# Side-chain replacements in a nanobody designed against TWT_721

The starting design was a nanobody (VHH) modelled against the UPF0336 protein TWT_721 of Tropheryma whipplei. It lay across the target's N-terminal strand and a nearby helix, engaging them mainly through CDR2 and framework residues. All structures and outcomes described here are computed predictions that have not been verified by measurement.

Target sequence: MTQKVEFPPRHVTEEKLMEFARAVHTQNKIYHSTAAATSSGYPGLVAVPTFGAVWVGQILEYIISSDLNIDYSHIVHGEQHFLYKRPIFAGDILRPILRIKRDRAFGNARQIVLEVTLLSEGSNDDVLVMTITLIVRGKA

Starting design: EVQLVESGGGLVQPGRSLTLSCAASGFTVSDYSMGWYRQAPGKQRELVAAIGSSFMAYADSVKGRFTISRDNAKNSIYLQMNSLRPEDTALYYCAAKKTPERNGYWGQGTQVTVSS

Predicted complex (target, then binder):
């Protein structure tokens, strides 16, 4: 059984949400304007559905530097799946919890499946469950 | 020449605190992902805490009690260990890994024993 690893909580700010929405070129006003989001029935500015990606970099940096002994130059496939329990909103404080669901060797490859759950800091409710799958070609 | 030297281990009573230090030479700690690992007799080595350029990470079992920190001016990392429990008894290792390298550098370890 793989131990759980926790990362510090991060505040989701309106500035970060708008910056990300501009970077991914979305046009829907609920991602750019708090007024538009509240007029559409949301409690505040809404993160684009791919916003979970802002956490992936630190998770991968940790994994590559961990005692899993991954040669990152041999990662030949990467896949991400985001399961939202609710949208992310400005004002959220989200704490990631990482678990390695699978680390399997088969042939000249290694499959590593990571599960990252973002918890709401106050309520500890799940907000987003990210599944990250890496295929690493081994050396023998 | 790369060296990692841990210090600060010892015998303490449950509920007390210790600070571990790891002094690095031969490389700059801010260029590496640094970490504390521990191994109790008969158990596998496990993560305690790690710090990199974009992350800090803690084993679930120490979250809220232990804090990793980095002092770039002293080329060192630290582990503040509060509310110590008997299950924290282990040999604590400092480790450094830079992303293009497969293997990391490891210190010799410092013993922490939590006992009444």
């Amino acid at each position: 059984m793989t131990q759980k690893v926790e990362f510090p909580p991060r505040h989701v700010t309106e500035e970060k949400l708008m910056e990300f929405a501009r970077a991914v070129h979305t046009q829907n006003k609920i991602y750019h304007s708090t007024a538009a989001a509240t007029s559409s029935g949301y409690p505040g500015l809404v993160a684009v559905p791919t916003f979970g990606a802002v956490w992936v970099g630190q998770i991968l940096e940790y994994i590559i530097s961990s005692d899993l002994n991954i040669d990152y130059s041999h990662i030949v496939h990467g896949e991400q799946h985001f399961l939202y329990k609710r949208p992310i909103f400005a004002g959220d404080i989200l704490r990631p919890i990482l678990r390695i669901k699978r680390d399997r060797a088969f042939g000249n490859a290694r499959q590593i499946v990571l599960e990252v759950t973002l918890l709401s800091e106050g309520s500890n409710d799940d907000v987003l469950v990210m599944t990250i799958t890496l295929i690493v070609r081994g050396k023998a | 020449e790369v060296q990692l030297v841990e210090s600060g281990g010892g015998l303490v009573q449950p509920g007390r605190s210790l600070t571990l230090s790891c002094a690095a030479s031969g490389f700059t700690v801010s260029d590496y992902s640094m970490g504390w690992y521990r191994q109790a007799p008969g158990k596998q080595r496990e993560l305690v805490a790690a710090i990199g350029s974009s992350f800090m990470a803690y084993a679930d079992s120490v979250k809220g009690r232990f804090t990793i920190s980095r002092d770039n001016a002293k080329n060192s990392i630290y582990l503040q260990m509060n509310s110590l429990r008997p299950e924290d008894t282990a040999l604590y290792y400092c480790a450094a890994k830079k992303t293009p390298e497969r293997n990391g550098y490891w210190g010799q370890g410092t013993q922490v024993t939590v006992s009444s």

Numbering is sequential along each chain and follows no antibody scheme. Binder Y58 and D60 paired backbone to backbone with target E6 and K4, and binder K63 formed a salt bridge with E6. Binder S53 and S54 hydrogen-bonded to target E61 on the helix, while binder L47, F55 and A57 covered a patch formed by target V5, F7 and Y62. In CDR3, binder K97 rested against target S65. Each trial modified the best design so far, termed the incumbent, and was compared with it.

## 1. S53H+Y58H

Binder S53 bonded to target E61 through both backbone and side chain, and binder Y58 paired with the backbone of target E6. Following these replacements, the target was predicted to be bound better, and both were carried forward.

The histidines kept the backbone bonds, but the side-chain bond to E61 disappeared, as did the contact of binder M56 with target P8. These contacts did not explain the gain, and neither replacement could be credited alone.

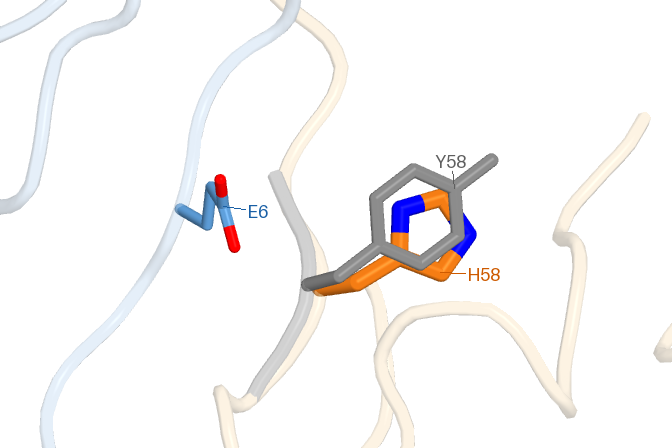
Y58H beside target E6, with the old side chain in gray, the new one in orange and the target residue in blue. Throughout, dashed lines are the polar contacts of just the one model drawn; a bond that most other predictions lack is treated as absent in the text.

## 2. K97Q

Binder K97 hydrogen-bonded to the backbone of target I64 and leaned on S65, at the end of the helix. When glutamine was introduced, predicted binding weakened greatly, and the incumbent stood.

Q97 bonded to the backbones of target I64, S65, D67 and L68, while binder S33, Y37 and L47 lost contacts. Lysine's positive charge may suit the helix end and the acidic D67 better than additional neutral hydrogen bonds do.

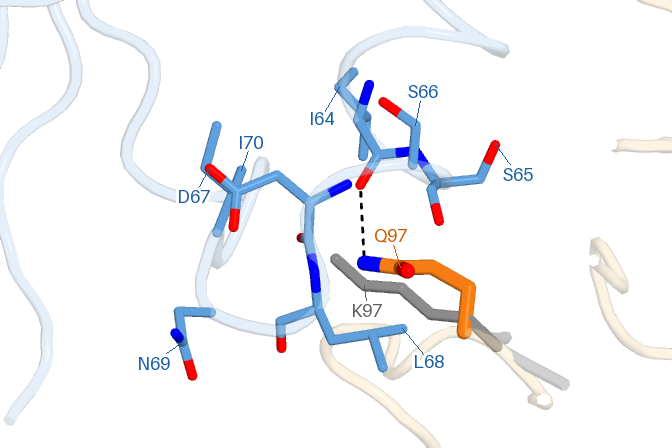
K97Q with target residues I64 through I70.

## 3. T28S

Binder T28, in CDR1, had no persistent contact with the target. The predicted change in binding was negligible, and the replacement was not kept.

S28 was equally remote, which probably explains the result. Several contacts shifted elsewhere, suggesting that small packing differences need not affect an outcome.

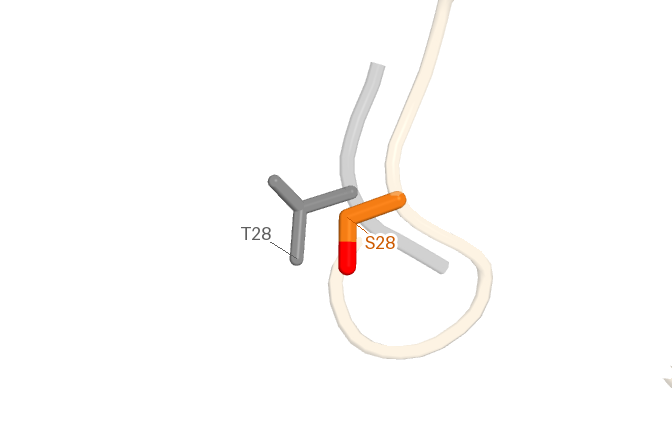
T28S, with no target residue near enough to be drawn.

## 4. H53S+M56I

In CDR2, binder H53 made a backbone bond to target E61, and binder M56 only grazed target E6, F7 and P8. The variant's modelled interaction kept about the strength of the incumbent, which stayed in place.

S53 regained its side-chain bond to E61 and I56 settled against P8, but binder Y37, F55 and A59 lost packing. The gains and losses may have offset one another.

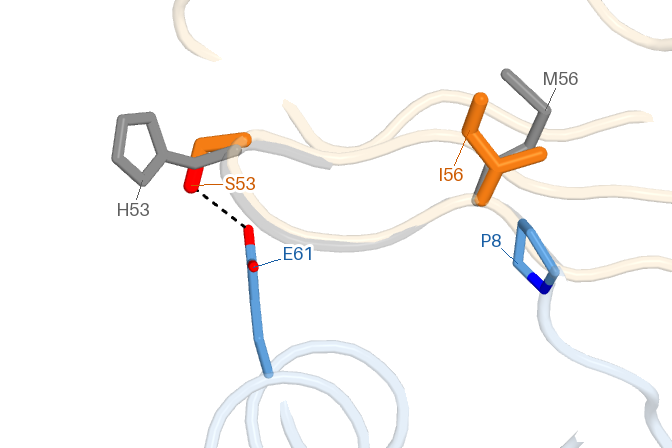
H53S+M56I with target P8 and E61.

## 5. F55A+K97N

Binder F55 nestled among target F7, Q58, E61 and Y62, while binder K97 engaged target I64 and S65. The variant was predicted to be strongly detrimental and was discarded.

It could not be placed reliably on the target, so its contacts were unknown. Losing the aromatic ring, the positive charge or both plausibly removed an anchor.

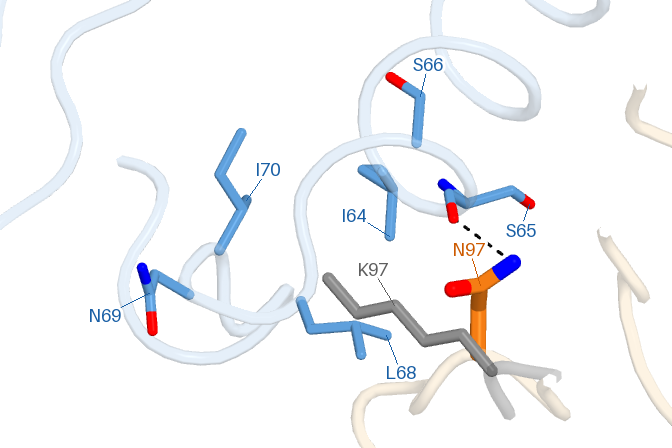
K97N with target I64, S65, S66, L68, N69 and I70.

## 6. F55N+M56Y

This trial replaced binder F55, lodged between the target's strand and helix, and binder M56, which skimmed the strand. The pair counted as a heavy loss for predicted binding and was dropped.

Again no dependable binding position emerged. Because binder K97 was intact this time, removal of the F55 ring was the simplest explanation common to both trials, although M56Y may have contributed.

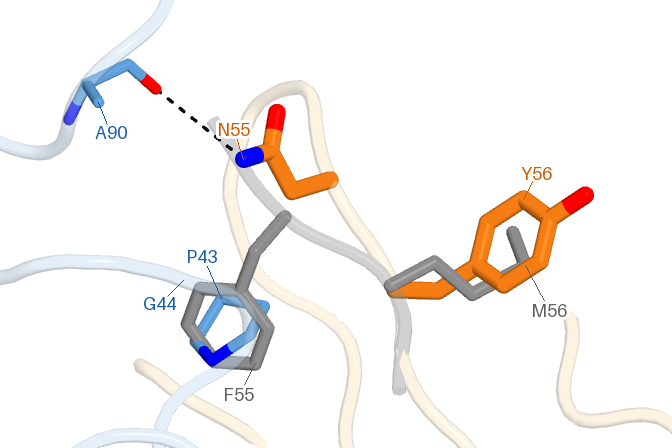
F55N+M56Y with target P43, G44 and A90, the old binder superposed on the new pose.

## 7. T99L

Binder T99, in CDR3, touched target I64 and Y72. Following the replacement, the target was predicted to be bound slightly better, and L99 entered the incumbent.

Leucine kept the I64 contact but gave up Y72, and binder A50 came against target Y62. A larger, wholly nonpolar side chain may be a somewhat better partner for isoleucine.

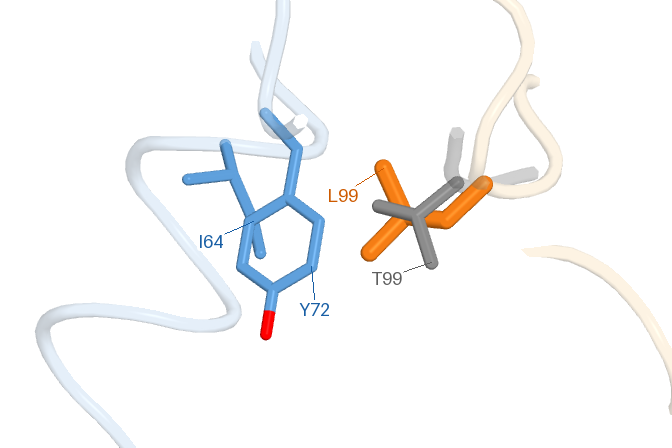
T99L with target I64 and Y72.

## 8. N103P

Binder N103, also in CDR3, made only glancing contact with target N69. With proline introduced, predicted binding weakened, and the incumbent was retained.

P103 had no lasting target contact. Some neighbours gained contacts, but binder K97 lost its bond to target I64, and binder Y37 its packing against target D67. Proline restricts the backbone and lacks an amide hydrogen, so it may have distorted the loop.

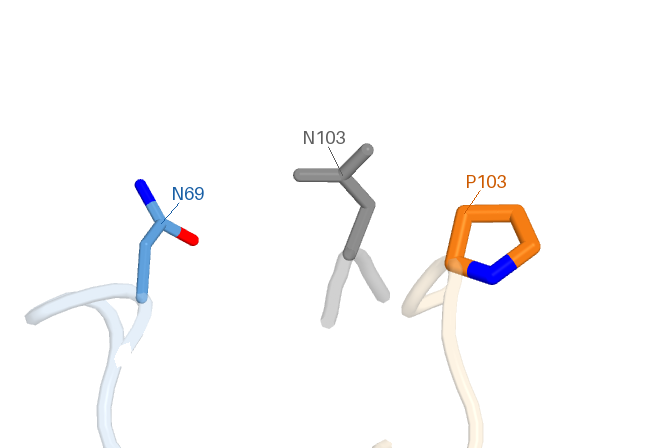
N103P with target N69.

## 9. H53S+G104M

Binder H53 bonded to target E61 through its backbone, and binder G104, in CDR3, had no stable partner. The predicted change in binding was an increase, and both replacements were carried forward.

S53 restored the side-chain bond to E61, and M104 lay against target S66 and D67 in the loop after the helix. Methionine probably covered surface that glycine could not reach. H53S had brought no net gain in trial 4, which pointed toward M104 without isolating it.

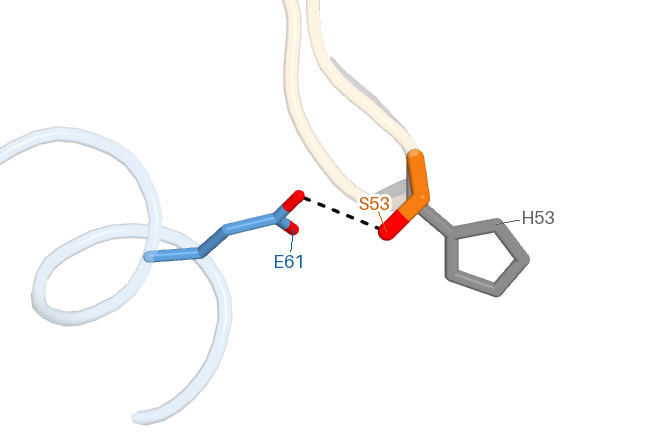
H53S with target E61.

## 10. F55Y+H58K

Binder F55 contacted target F7, Q58, E61 and Y62, and binder H58 paired with target E6. The modelled interaction remained about as strong as that of the incumbent, which was kept.

Y55 preserved the ring's contacts and added a hydrogen bond to target S65, while K58 maintained the backbone pairing. Together with trials 5 and 6, this suggested that the aromatic ring mattered and the added hydroxyl contributed little.

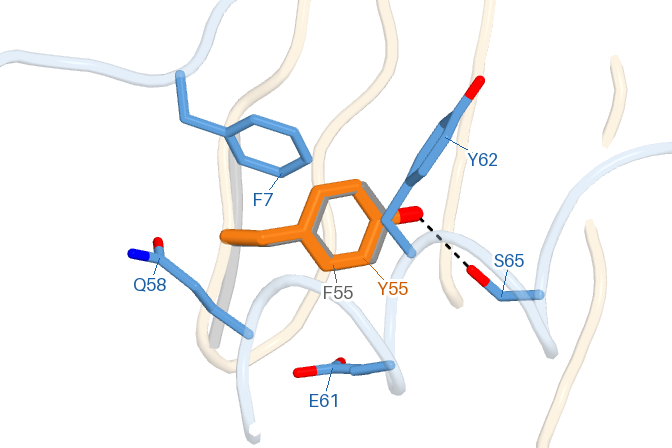
F55Y with target F7, Q58, E61, Y62 and S65.

## 11. S53K+H58Y

Binder S53 held target E61 by backbone and side chain, and binder H58 bonded to the backbone of target E6. The replacements were predicted to be inconsequential and were not adopted.

Both backbone interactions survived, but K53 formed no salt bridge with E61 despite its opposite charge. New packing by binder M56 and A57 may have compensated for the lost serine bond.

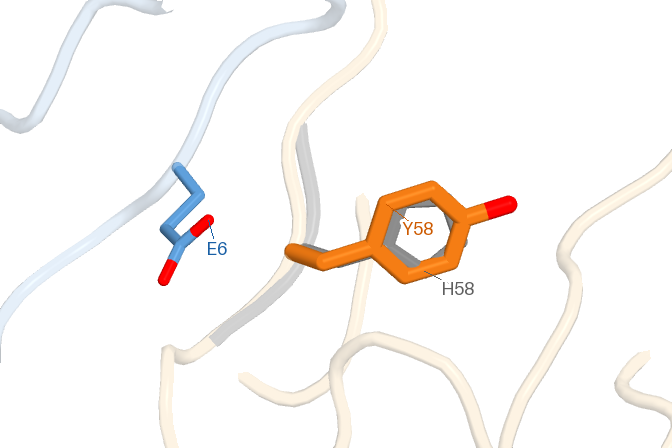
H58Y with target E6.

## 12. S53E+A59V

Binder S53 was bonded to target E61, while binder A59, in CDR2, brushed target Q3, K4 and V5. The pair amounted to a loss for predicted binding and was set aside.

E53 kept only the backbone bond and placed a negative charge beside E61, and V59 pressed against Q3. Repulsion between the glutamates was a likely cause, although extra bulk beside the strand could not be excluded.

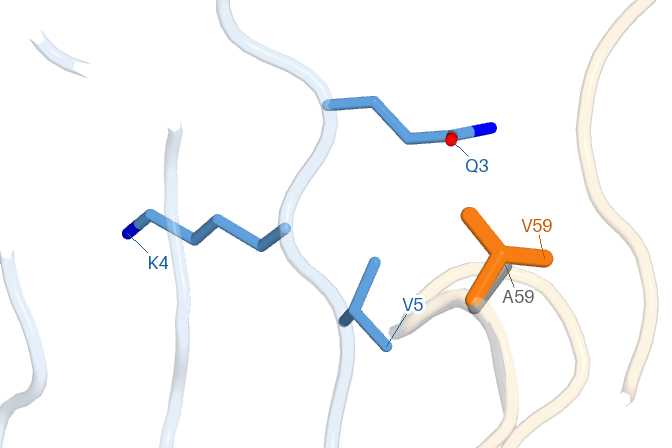
A59V with target Q3, K4 and V5.

## 13. P100F+M104R

In CDR3, binder P100 scarcely reached target Y72, and binder M104 covered target S66 and D67. After the replacements, the target was predicted to be bound about as well as by the incumbent, which remained.

F100 met Y72, and R104 bonded to the backbones of target S65 and S66. However, binder Y37, R45 and W106 each lost an interaction with D67, so the changes may have cancelled.

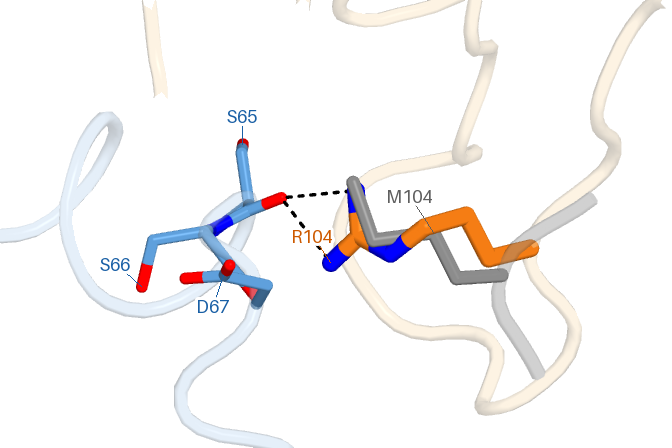
M104R with target S65, S66 and D67.

## 14. H58Y+R102L

Binder H58 paired with target E6, and binder R102, in CDR3, lay against target D71. When both were replaced, predicted binding stayed about the same, and the incumbent was unchanged.

Y58 and L102 reproduced those contacts. The arginine's charge therefore appeared dispensable, even beside an aspartate.

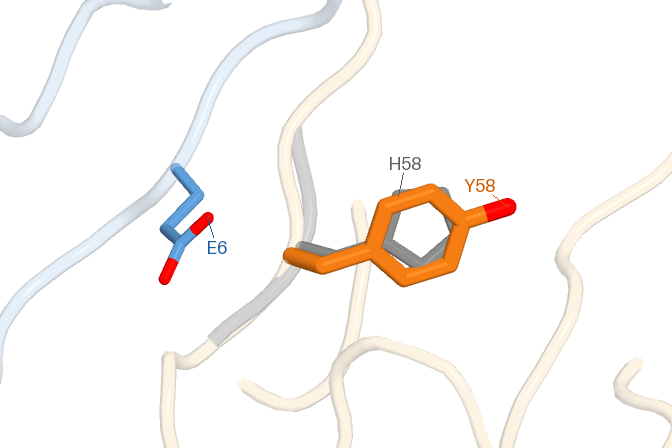
H58Y with target E6.

## 15. S53R+M104R

Binder S53 bonded to target E61, and binder M104 rested on target S66 and D67. The predicted change in binding was a decrease, and neither replacement was kept.

R53 retained only the backbone bond. R104 again bonded to the backbones of target S65 and S66, and binder Y37 and R45 lost their hold on D67. The contrast with trial 13 could reflect a cost of R53, the absence of binder F100, or both.

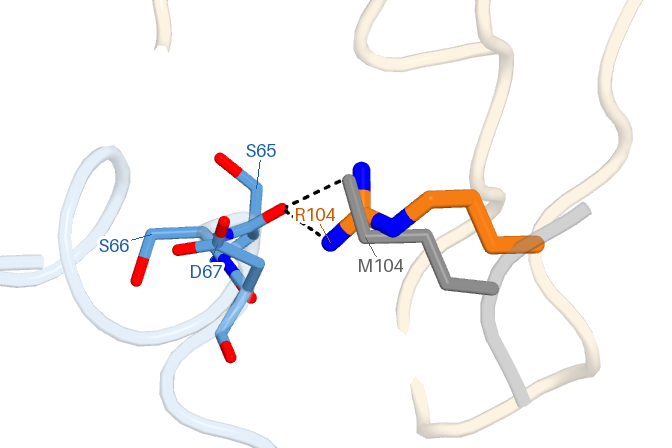
M104R with target S65, S66 and D67.

## 16. H58N

Binder H58 engaged target E6 through the main chain. The variant's computed interaction roughly matched the incumbent's in strength, and histidine stayed.

N58 kept the pairing and added a side-chain bond to E6. Since lysine and tyrosine had also appeared in neutral variants, this position probably acted mainly through its backbone.

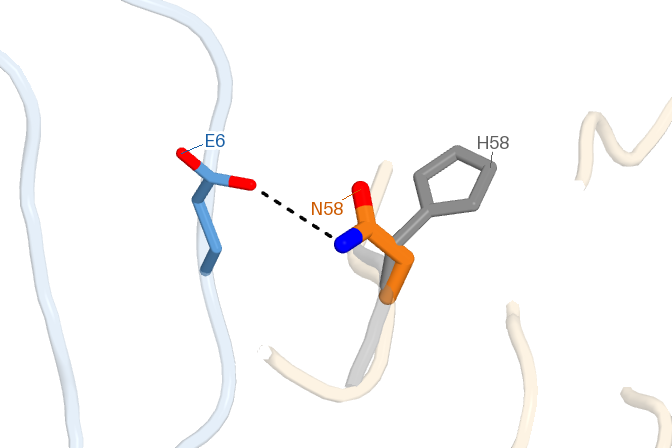
H58N with target E6.

## 17. S53N+M104N

Asparagine replaced both binder S53, the partner of target E61, and binder M104, which lay over target S66 and D67. The variant was predicted to be severely detrimental and was rejected.

N53 made only the backbone bond, and N104 bonded to target N69 in place of methionine's packing. Binder Y37 and R45 lost their bonds to D67, but that had been tolerated in trial 13. The large drop may have come from loosening the helix and loop contacts together.

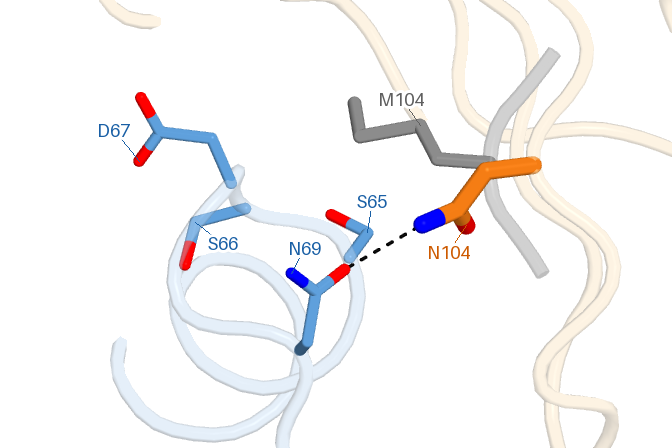
M104N with target S65, S66, D67 and N69.

## 18. G52N+A57Y

In CDR2, binder G52 sat just within reach of target E61, and binder A57 touched target F7. The pair represented a major loss for predicted binding, and the incumbent stood.

The variant had no well-defined placement on the target. One or both larger side chains probably crowded the close approach of CDR2, although no reliable contacts were available to confirm this.

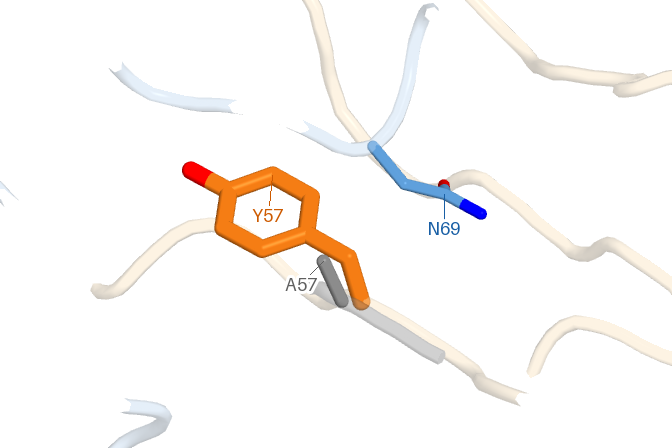
A57Y with target N69, the old binder superposed on the new pose.

## Final design and target preferences

The best design was the incumbent from trial 9. It differed from the start by Y58H+T99L+G104M, position 53 having returned to serine. It was predicted to bind far better than the start, with a confidently modelled interface.

Final design: EVQLVESGGGLVQPGRSLTLSCAASGFTVSDYSMGWYRQAPGKQRELVAAIGSSFMAHADSVKGRFTISRDNAKNSIYLQMNSLRPEDTALYYCAAKKLPERNMYWGQGTQVTVSS

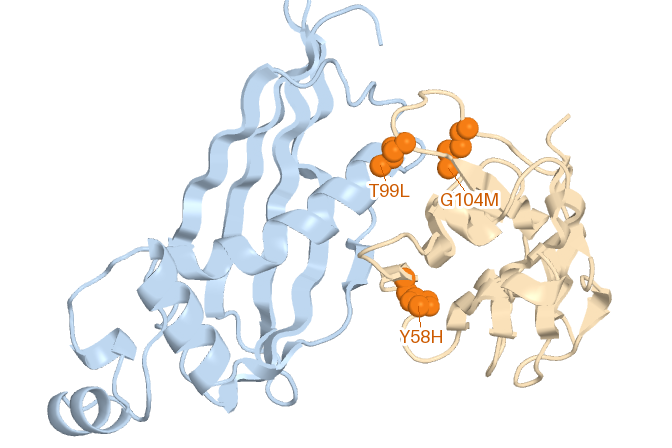
The final complex, with the target in pale blue, the binder in pale orange and the side chains that differ from the start as orange spheres.

Along the target's strand and helix, the predictions favored an aromatic ring at binder position 55, either phenylalanine or tyrosine, against target F7 and Y62. Binder L47 and the small residues A50, G52 and A57 completed that surface. Binder positions 58 and 60 supplied backbone pairing with the strand, and 58 accepted varied side chains. Binder S53 and S54 suited target E61, although histidine and lysine were also tolerated at 53 in paired replacements.

At the helix end and the following loop, the predictions favored lysine at binder position 97, methionine at 104 over target S66 and D67 and, by a slight margin, leucine at 99 against target I64. Binder framework residues Y37, R45 and W106 also engaged D67.

The predictions disfavored glutamine at binder position 97 and proline at 103. On the less direct evidence of paired replacements, they also argued against removing the ring at 55, enlarging 52 and 57 together, placing an acid at 53, or putting arginine or asparagine at both 53 and 104.